The target is a HAD family phosphatase from the bacterial phylum Chloroflexota, and the sequence used may be a single domain of the full protein. HAD phosphatases typically remove phosphate groups with the help of a catalytic aspartate.

The target chain: MAQSQQKFVAAIFDMDGLMLDTERIYHRVWQAAGRELGYEISDETMLATTGRTFPDGYRLVQEACGPDFPMAVFQALWPVHWHDDVSRNGIPQKPGLLELLDWIDEIGLAKAVATSTTRDEALFTLRAGGIAHRFTTVVTGDQIVHGKPAPDIYLLTAERLGVEPARCVAFEDSEAGVLAAAAAGMYTIMVPDTKAPSPAVAARAAYVAPTLHEARALVLRLWQGATS

The binder is a 77-residue helical minibinder, which began as: MFFLETLEAFAKVFKELGNDEVYEFVLKVIEAKRKGNVDFEEIEKSIKKLEEKNKDNKYYRYLVKLLEFMIEIFKLR

Computed backbone of the complex, before any changes:
Amino acid sequence: MAQSQQKFVAAIFDMDGLMLDTERIYHRVWQAAGRELGYEISDETMLATTGRTFPDGYRLVQEACGPDFPMAVFQALWPVHWHDDVSRNGIPQKPGLLELLDWIDEIGLAKAVATSTTRDEALFTLRAGGIAHRFTTVVTGDQIVHGKPAPDIYLLTAERLGVEPARCVAFEDSEAGVLAAAAAGMYTIMVPDTKAPSPAVAARAAYVAPTLHEARALVLRLWQGATS
Amino acid sequence: MFFLETLEAFAKVFKELGNDEVYEFVLKVIEAKRKGNVDFEEIEKSIKKLEEKNKDNKYYRYLVKLLEFMIEIFKLR
Repeated sequence: MAQSQQKFVAAIFDMDGLMLDTERIYHRVWQAAGRELGYEISDETMLATTGRTFPDGYRLVQEACGPDFPMAVFQALWPVHWHDDVSRNGIPQKPGLLELLDWIDEIGLAKAVATSTTRDEALFTLRAGGIAHRFTTVVTGDQIVHGKPAPDIYLLTAERLGVEPARCVAFEDSEAGVLAAAAAGMYTIMVPDTKAPSPAVAARAAYVAPTLHEARALVLRLWQGATS
Repeated sequence: MFFLETLEAFAKVFKELGNDEVYEFVLKVIEAKRKGNVDFEEIEKSIKKLEEKNKDNKYYRYLVKLLEFMIEIFKLR
């Protein structure tokens, strides 16, 4: 790349769906909670909740299951099922994650997590995914006023790392996350989890990679080109 | 995950069940969580105190599981 010799000084990672395969766990946990209540939440309904807020997901489940669905009980039970499942089974890492983190550490690049979840839940999730020790800076949704797609979480993360947002590469799996990182002025690599981005969102990403393996290959080439 | 939202859902469940003692306990945990001064030893005491009357209530057992996760996550700090 002719535009930068050490184009970026920090790598910022989303957590859910990017580093850790949490979406499949949410799907099976919601379906298990539904079955306990006498309802079969379809795979189609769960796919429709992907990338949406929890309130949107609840609305979709209510619509699919009908007005008698015991939503208060569902909301109480599924997080218990989530923590029980995760404590027992851990959380799978997305393909290519460790290779990318290892390369970042090898070249001495700063790195951080920027996640929409709360601090306590983010720390639990990173530990269950076996990567908590890889990060000293974790910026969480309860530390900001406006969540993704607003840029606030990425701007705060760059501030805590002591770097300019324009010198950061961000890795995101979601449309809201891509919009947030791009609005912060970061070089944004999208690695979609379960849904391809709309053309409008894809245009806001600098690159759309199938997995973190391809994302790593890209940043490695950018880094090597920048040092020439 | 949002322990506050989950605790609020449990409060609604126990209110609907007419279990005032557990309902009031959950409200106290919610208030302490909002203020950032949760006393986990007091929560453990309350769980033990409420257990005899509530051990056959599956929603109480789920509430206890949630509270145990909350305590465990705090200890990771």

The site on the target is mostly helical. One stretch, from Ala72 to Asp84, offers small and greasy residues (Ala72, Val73, Ala76, Leu77, Val80) beside the larger Trp78, Pro79, Trp82 and His83. A second, from Thr118 to Arg127, mixes charge (Arg119, Asp120, Glu121, Arg127) with the hydrophobic Leu123 and Phe124. Glu36, Leu37 and Phe54 complete the surface. The binder's helix 1 lay mainly along the first stretch, with Ala9 and Val13 against Ala72, Val73, Gln75 and Ala76. Its helix 4 crossed both, and Lys33 in helix 2 formed a salt bridge with Asp120.

Both the complexes and the verdicts on binding described here were computed by structure prediction; nothing was measured.

## Variant 1: V13L + F69I

This variant changed Val13 in helix 1 and Phe69 in helix 4 of the starting design. By the model it was much less likely to bind, so the starting design remained the incumbent. Val13 had rested on the target's Ala72 and Val73; Leu13 made only light contact with Val73 and Ala76. Phe69 had covered His83 and Asp84, while Ile69 kept only His83. The likeliest reason is a poorer fit of the new side chains, but the pair doesn't show which swap did the harm.

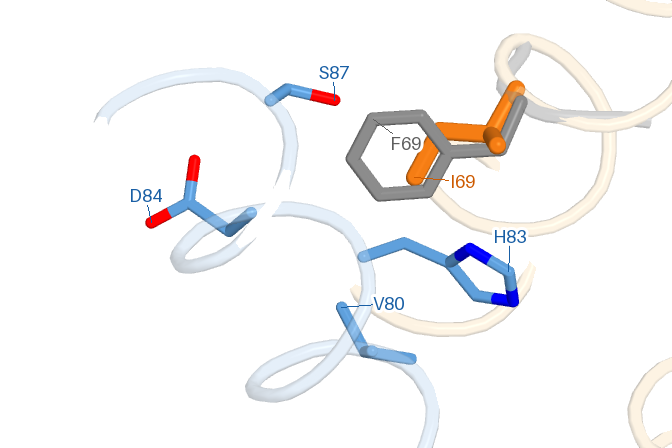
Close-up of F69I, with the old side chain in gray, the new one in orange and the target's Val80, His83, Asp84 and Ser87 in blue. These views use one predicted model apiece and draw its polar contacts as dashes; the text counts only contacts that most of the models share.

## Variant 2: F2M + F10W + I73A

Three swaps came together here, two in helix 1 and one in helix 4. Predicted affinity increased, and all three were carried forward as the new incumbent. Phe2 had sat against the target's Phe54 and Trp78, whereas Met2 only grazed Thr118. Trp10 kept Phe10's contacts with Ala76 and Val80, and its side chain added a hydrogen bond to the backbone of Ala76. Ala73 held on to Phe124 but gave up Ile73's contact with Asp120. Nearby, the binder's Met1 now reached Phe54 and Phe3 reached Asp120. Trp10, being both aromatic and able to hydrogen bond, may have helped, though no single swap can be credited.

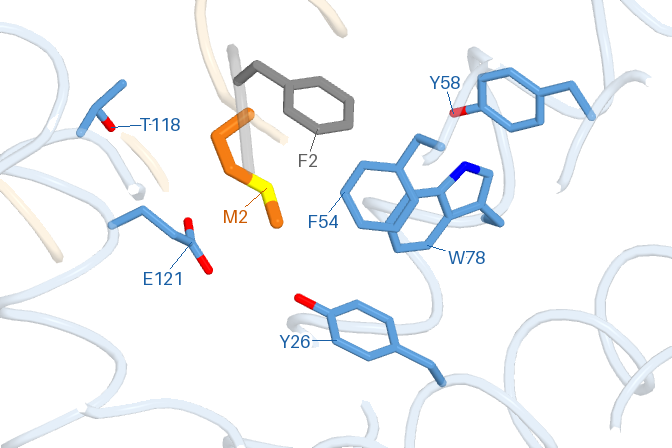
Close-up of F2M, drawn with the target's Tyr26, Phe54, Tyr58, Trp78, Thr118 and Glu121.

## Variant 3: K65S

Lys65, in helix 4, became serine. The swap was predicted to be deleterious, and the incumbent stood. The lysine had lain against the target's Val80 and Asp84 and formed a salt bridge with Asp84, despite having the like-charged Arg88 close by. Ser65 retained only a faint contact with Val80. Losing a positive charge opposite an aspartate probably explains the result.

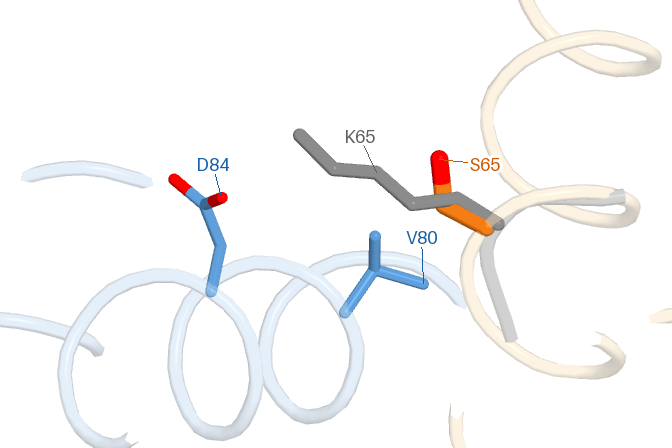
Close-up of K65S, drawn with the target's Val80 and Asp84.

## Variant 4: M2A + L76D

This variant paired a swap near the start of helix 1 with one near the end of helix 4. It was less likely to bind, by the model, and neither swap was kept. Ala2 made a somewhat firmer contact with the target's Thr118 than Met2 had. Asp76, however, left only a trace of Leu76's contact with Arg127, and the binder's Ala73 came away from Phe124. Aspartate opposite an arginine might look attractive on charge alone, but no salt bridge was predicted. The loss of a greasy side chain at 76 may have mattered, though the two swaps were not separated.

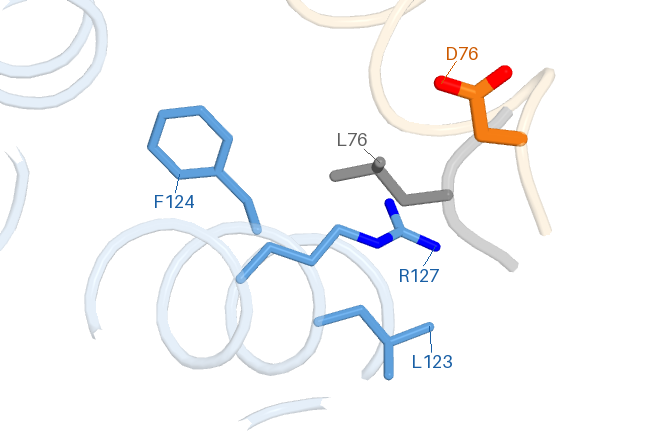
Close-up of L76D, drawn with the target's Leu123, Phe124 and Arg127.

## Variant 5: F3I

Phe3, in helix 1, was replaced by isoleucine. The model predicted a loss, and Phe3 stayed. The phenylalanine had covered the target's His83 and Asp120; Ile3 kept just a slight touch on His83. Ala73 of the binder also lost Phe124. Isoleucine is smaller and has no aromatic ring, which probably left this part of the site less well covered.

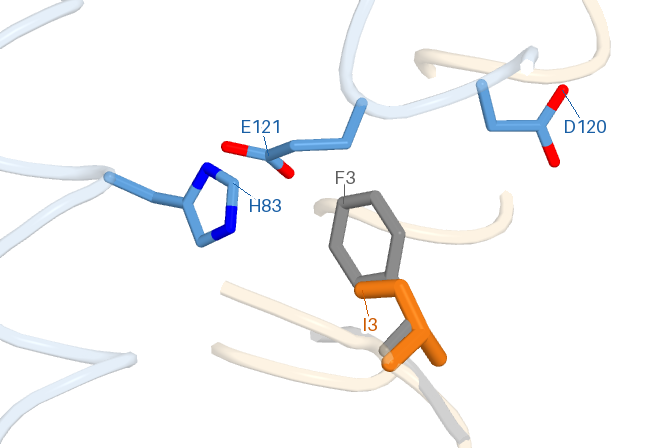
Close-up of F3I, drawn with the target's His83, Asp120 and Glu121.

## Variant 6: A73N

In helix 4, Ala73 became asparagine. The swap was predicted to be neutral, and it was not carried forward. Both side chains rested on the target's Phe124, while the binder's Phe3 lost its contact with Asp120. The extra polarity of asparagine seems to have been tolerated here, with no sign that it brought anything useful.

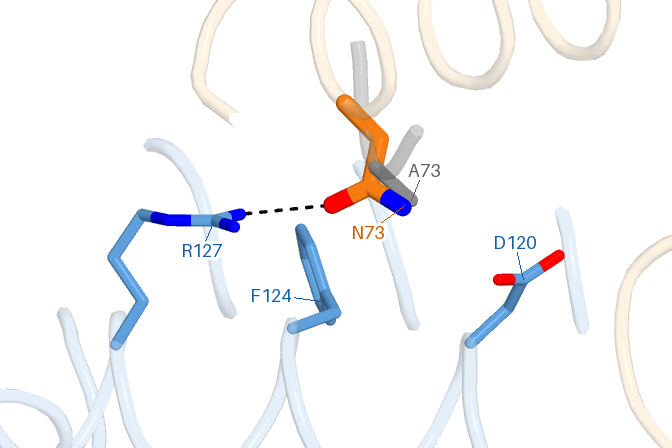
Close-up of A73N, drawn with the target's Asp120, Phe124 and Arg127.

## Variant 7: A9K + W10L

Two neighbours in helix 1 changed at once. Predicted affinity decreased sharply, and the incumbent was retained. Ala9 had nestled against the target's Gln75 and Ala76, next to Trp10 with its hydrogen bond to the backbone of Ala76 and its contact with Val80. The variant's placement on the target was too uncertain to read any new contacts. A long, charged lysine in place of a small alanine probably suited this close-packed spot badly, and leucine cannot make tryptophan's hydrogen bond, but their shares of the loss are unknown.

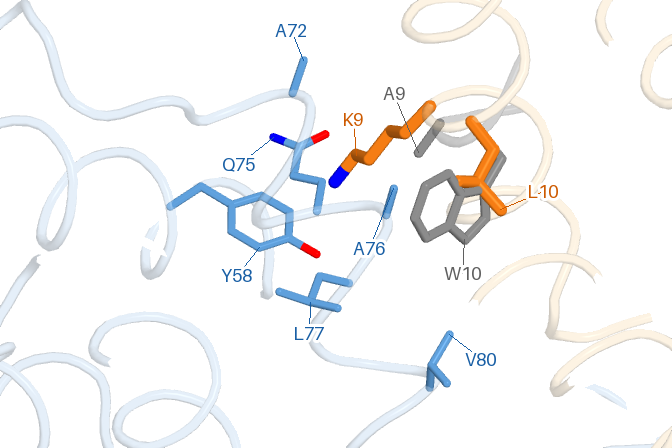
Close-up of A9K and W10L, with the variant laid onto the earlier design's pose and the target's Tyr58, Ala72, Gln75, Ala76, Leu77 and Val80 drawn.

## Variant 8: V13W

Val13, one helical turn beyond Ala9, was swapped for tryptophan. A large loss was predicted, leaving the incumbent in place. Val13 had sat on the target's Val73; with Trp13 the model no longer settled on a reliable pose. Since this was a lone swap, the harm belongs to it, and the likely cause is size: tryptophan is far bulkier than valine.

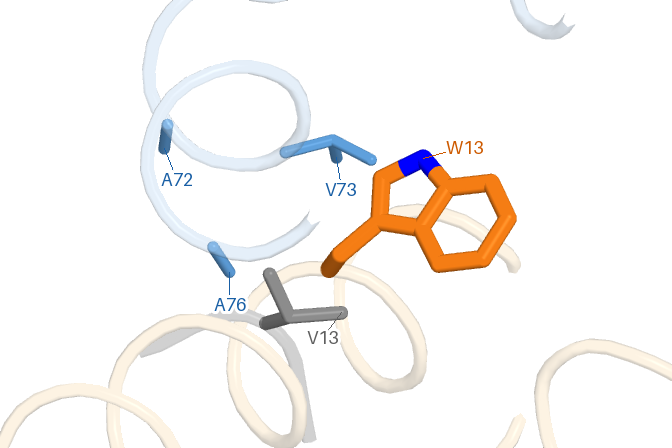
Close-up of V13W, drawn with the target's Ala72, Val73 and Ala76.

## Variant 9: M1I

Met1, in the loop ahead of helix 1, became isoleucine. By the model this made binding less likely, and the methionine stayed. Ile1 kept the target's Phe54 and even added Trp78, while the binder's Ala73 lost Phe124. The direct contacts at position 1 therefore don't account for the loss.

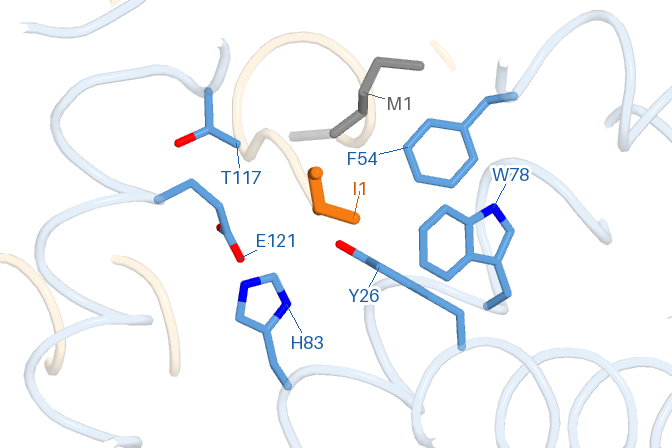
Close-up of M1I, drawn with the target's Tyr26, Phe54, Trp78, His83, Thr117 and Glu121.

## Variant 10: R61H

Arg61, in helix 4, was exchanged for histidine. The swap was predicted to be beneficial and was carried forward into a new incumbent. Neither side chain had a steady contact with the target, so the interface offers no explanation.

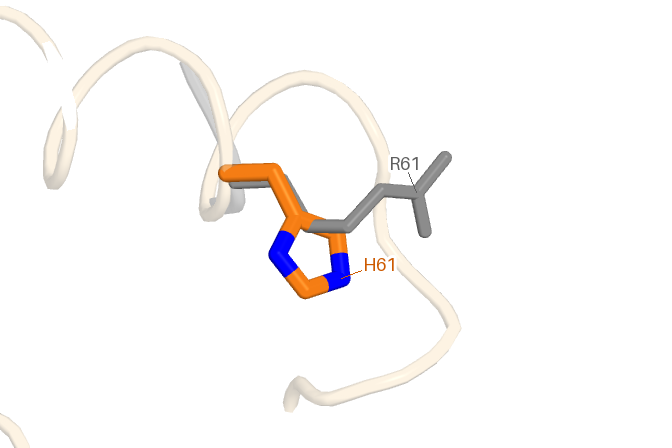
Close-up of R61H, where no target residue is close enough to be drawn.

## Variant 11: K33R

Lys33, in helix 2, became arginine, another positively charged residue. The variant was less likely to bind, by the model, and the lysine was kept. The salt bridge to the target's Asp120 survived. Elsewhere on the binder, Phe69 and Ala73 lost Phe124, and Leu76 lost Leu123. Matching charge was evidently not enough, and the contacts don't show why arginine would disturb helix 4.

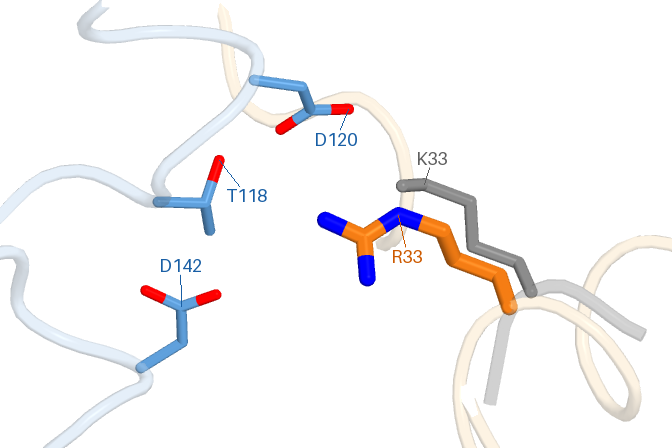
Close-up of K33R, drawn with the target's Thr118, Asp120 and Asp142.

## Variant 12: M1S

Here Met1 was swapped for serine, with nothing else altered. A loss was predicted, and the incumbent was unchanged. Met1 had rested on the target's Phe54 and Trp78, but Ser1 only brushed Thr118. Contacts from Met2 to Thr118, Phe3 to Asp120 and Lys12 to Ala72 also went. Serine is small and polar, so it probably could not replace the greasy contact methionine had made.

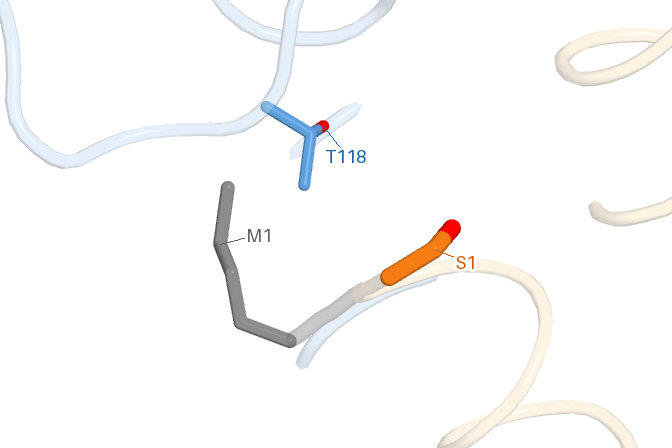
Close-up of M1S, with the old binder laid onto the new pose and the target's Thr118 drawn.

## Variant 13: A9G + V13E + E72K

This variant combined two swaps in helix 1 with a charge reversal in helix 4. Predicted affinity fell steeply, and none of the three was kept. Ala9 had touched the target's Gln75 and Ala76, Val13 had touched Val73, and Glu72 had lightly met Phe124. The new pose was too uncertain to interpret. Glutamate's charge is a poor match for the greasy Val73, which may have contributed, but the three effects can't be separated.

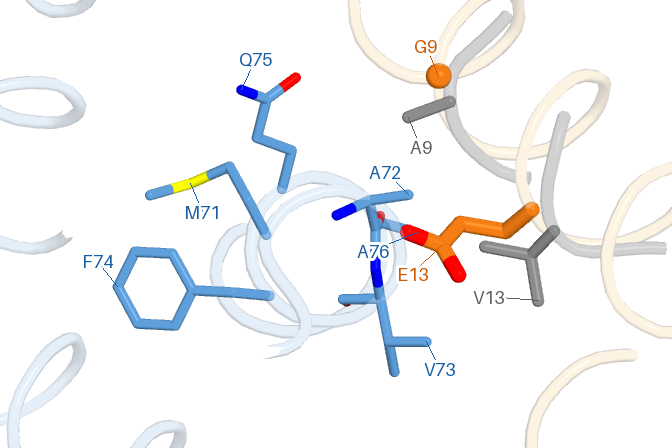
Close-up of A9G and V13E, with the variant laid onto the earlier design's pose and the target's Met71, Ala72, Val73, Phe74, Gln75 and Ala76 drawn.

## Variant 14: M1S + L66F

Ser1 returned, this time with Leu66 in helix 4 changed to phenylalanine. The pair was predicted to be beneficial, and both swaps entered the new incumbent. Ser1 now formed a hydrogen bond with the target's Glu121, and Met2 reached Trp78 while its backbone also bonded to Glu121. Phe3 shifted from His83 to Glu121. Phe66 lay on Pro79, where Leu66 had touched Val80, and Trp10 lost Val80. Because M1S alone had been a predicted loss in the same background, adding L66F evidently turned the result around; aromatic contact with proline is a plausible reason.

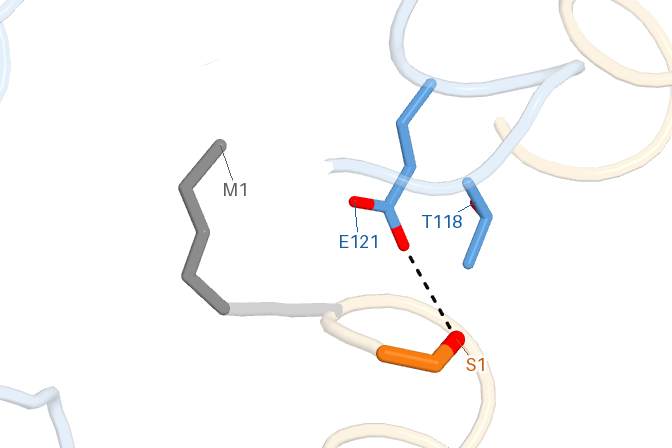
Close-up of M1S, with the old binder laid onto the new pose and the target's Thr118 and Glu121 drawn.

## Variant 15: M2N + F3R

Adjacent residues in helix 1 were swapped together. The model predicted a large loss, and the incumbent held. Asn2 kept only weak contact with the target's Thr118 and Glu121, without Met2's hold on Trp78 or its backbone hydrogen bond. Arg3 formed salt bridges with Asp120 and Glu121, plus a side-chain hydrogen bond to the backbone of Asp120. Yet Phe69 lost Trp82, and Glu72 lost His83 and Phe124. Attractive new charge pairs evidently did not offset the rest, and the effects of the two swaps remain tangled.

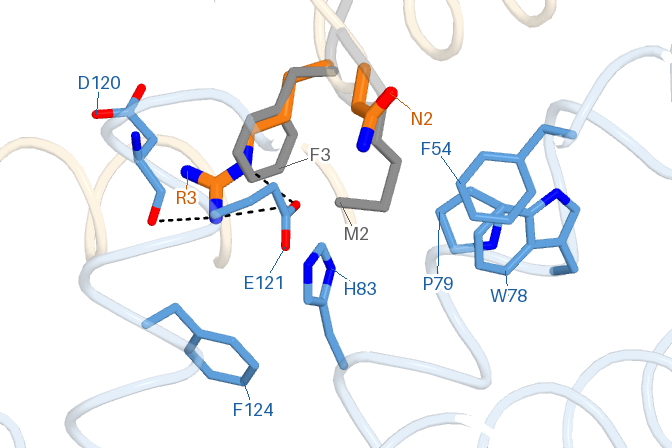
Close-up of M2N and F3R, drawn with the target's Phe54, Trp78, Pro79, His83, Asp120, Glu121 and Phe124.

## The final design

The best design overall was variant 14, which carries M1S, F2M, F10W, R61H, L66F and I73A. It was much more likely to bind than the starting design, by the model, and its predicted interface is confident.

The final binder: SMFLETLEAWAKVFKELGNDEVYEFVLKVIEAKRKGNVDFEEIEKSIKKLEEKNKDNKYYHYLVKFLEFMIEAFKLR

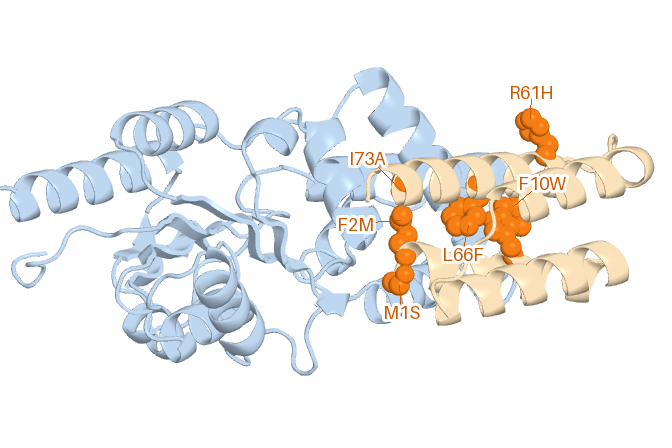
The whole final complex, with the target in pale blue, the binder in pale orange and the side chains that differ from the start as orange spheres.

## What this target wants from a binder

The predictions favor a close, greasy fit of helix 1 against the target's Ala72, Val73, Gln75 and Ala76. Valine at 13 is the clearest case: tryptophan alone was strongly unfavorable, and leucine and glutamate failed in combinations. Alanine at 9 looks similar, though lysine and glycine were tried only alongside other swaps. Tryptophan at 10 suits Ala76 through both contact and a hydrogen bond, but its own effect was never isolated.

Near Asp120 and Glu121, the predictions favor phenylalanine at 3. Isoleucine alone was worse, and arginine, tested with M2N, failed despite its salt bridges. Position 1 depends on its surroundings, since serine lost alone and gained beside Phe66. At 66, an aromatic ring against Pro79 is favored, at least with Ser1 present.

Lysine is favored at 65, facing Asp84, and at 33, facing Asp120, where even arginine was worse. Position 73 accepts alanine or asparagine equally. Leucine at 76 and phenylalanine at 69 are sensible to keep, although their replacements were tested only in pairs. Histidine at 61 helped for reasons the contacts don't reveal.

What to avoid, on these predictions, is bulk at 13, loss of the lysine at 65, and the assumption that a new charge pair will make up for lost hydrophobic contact.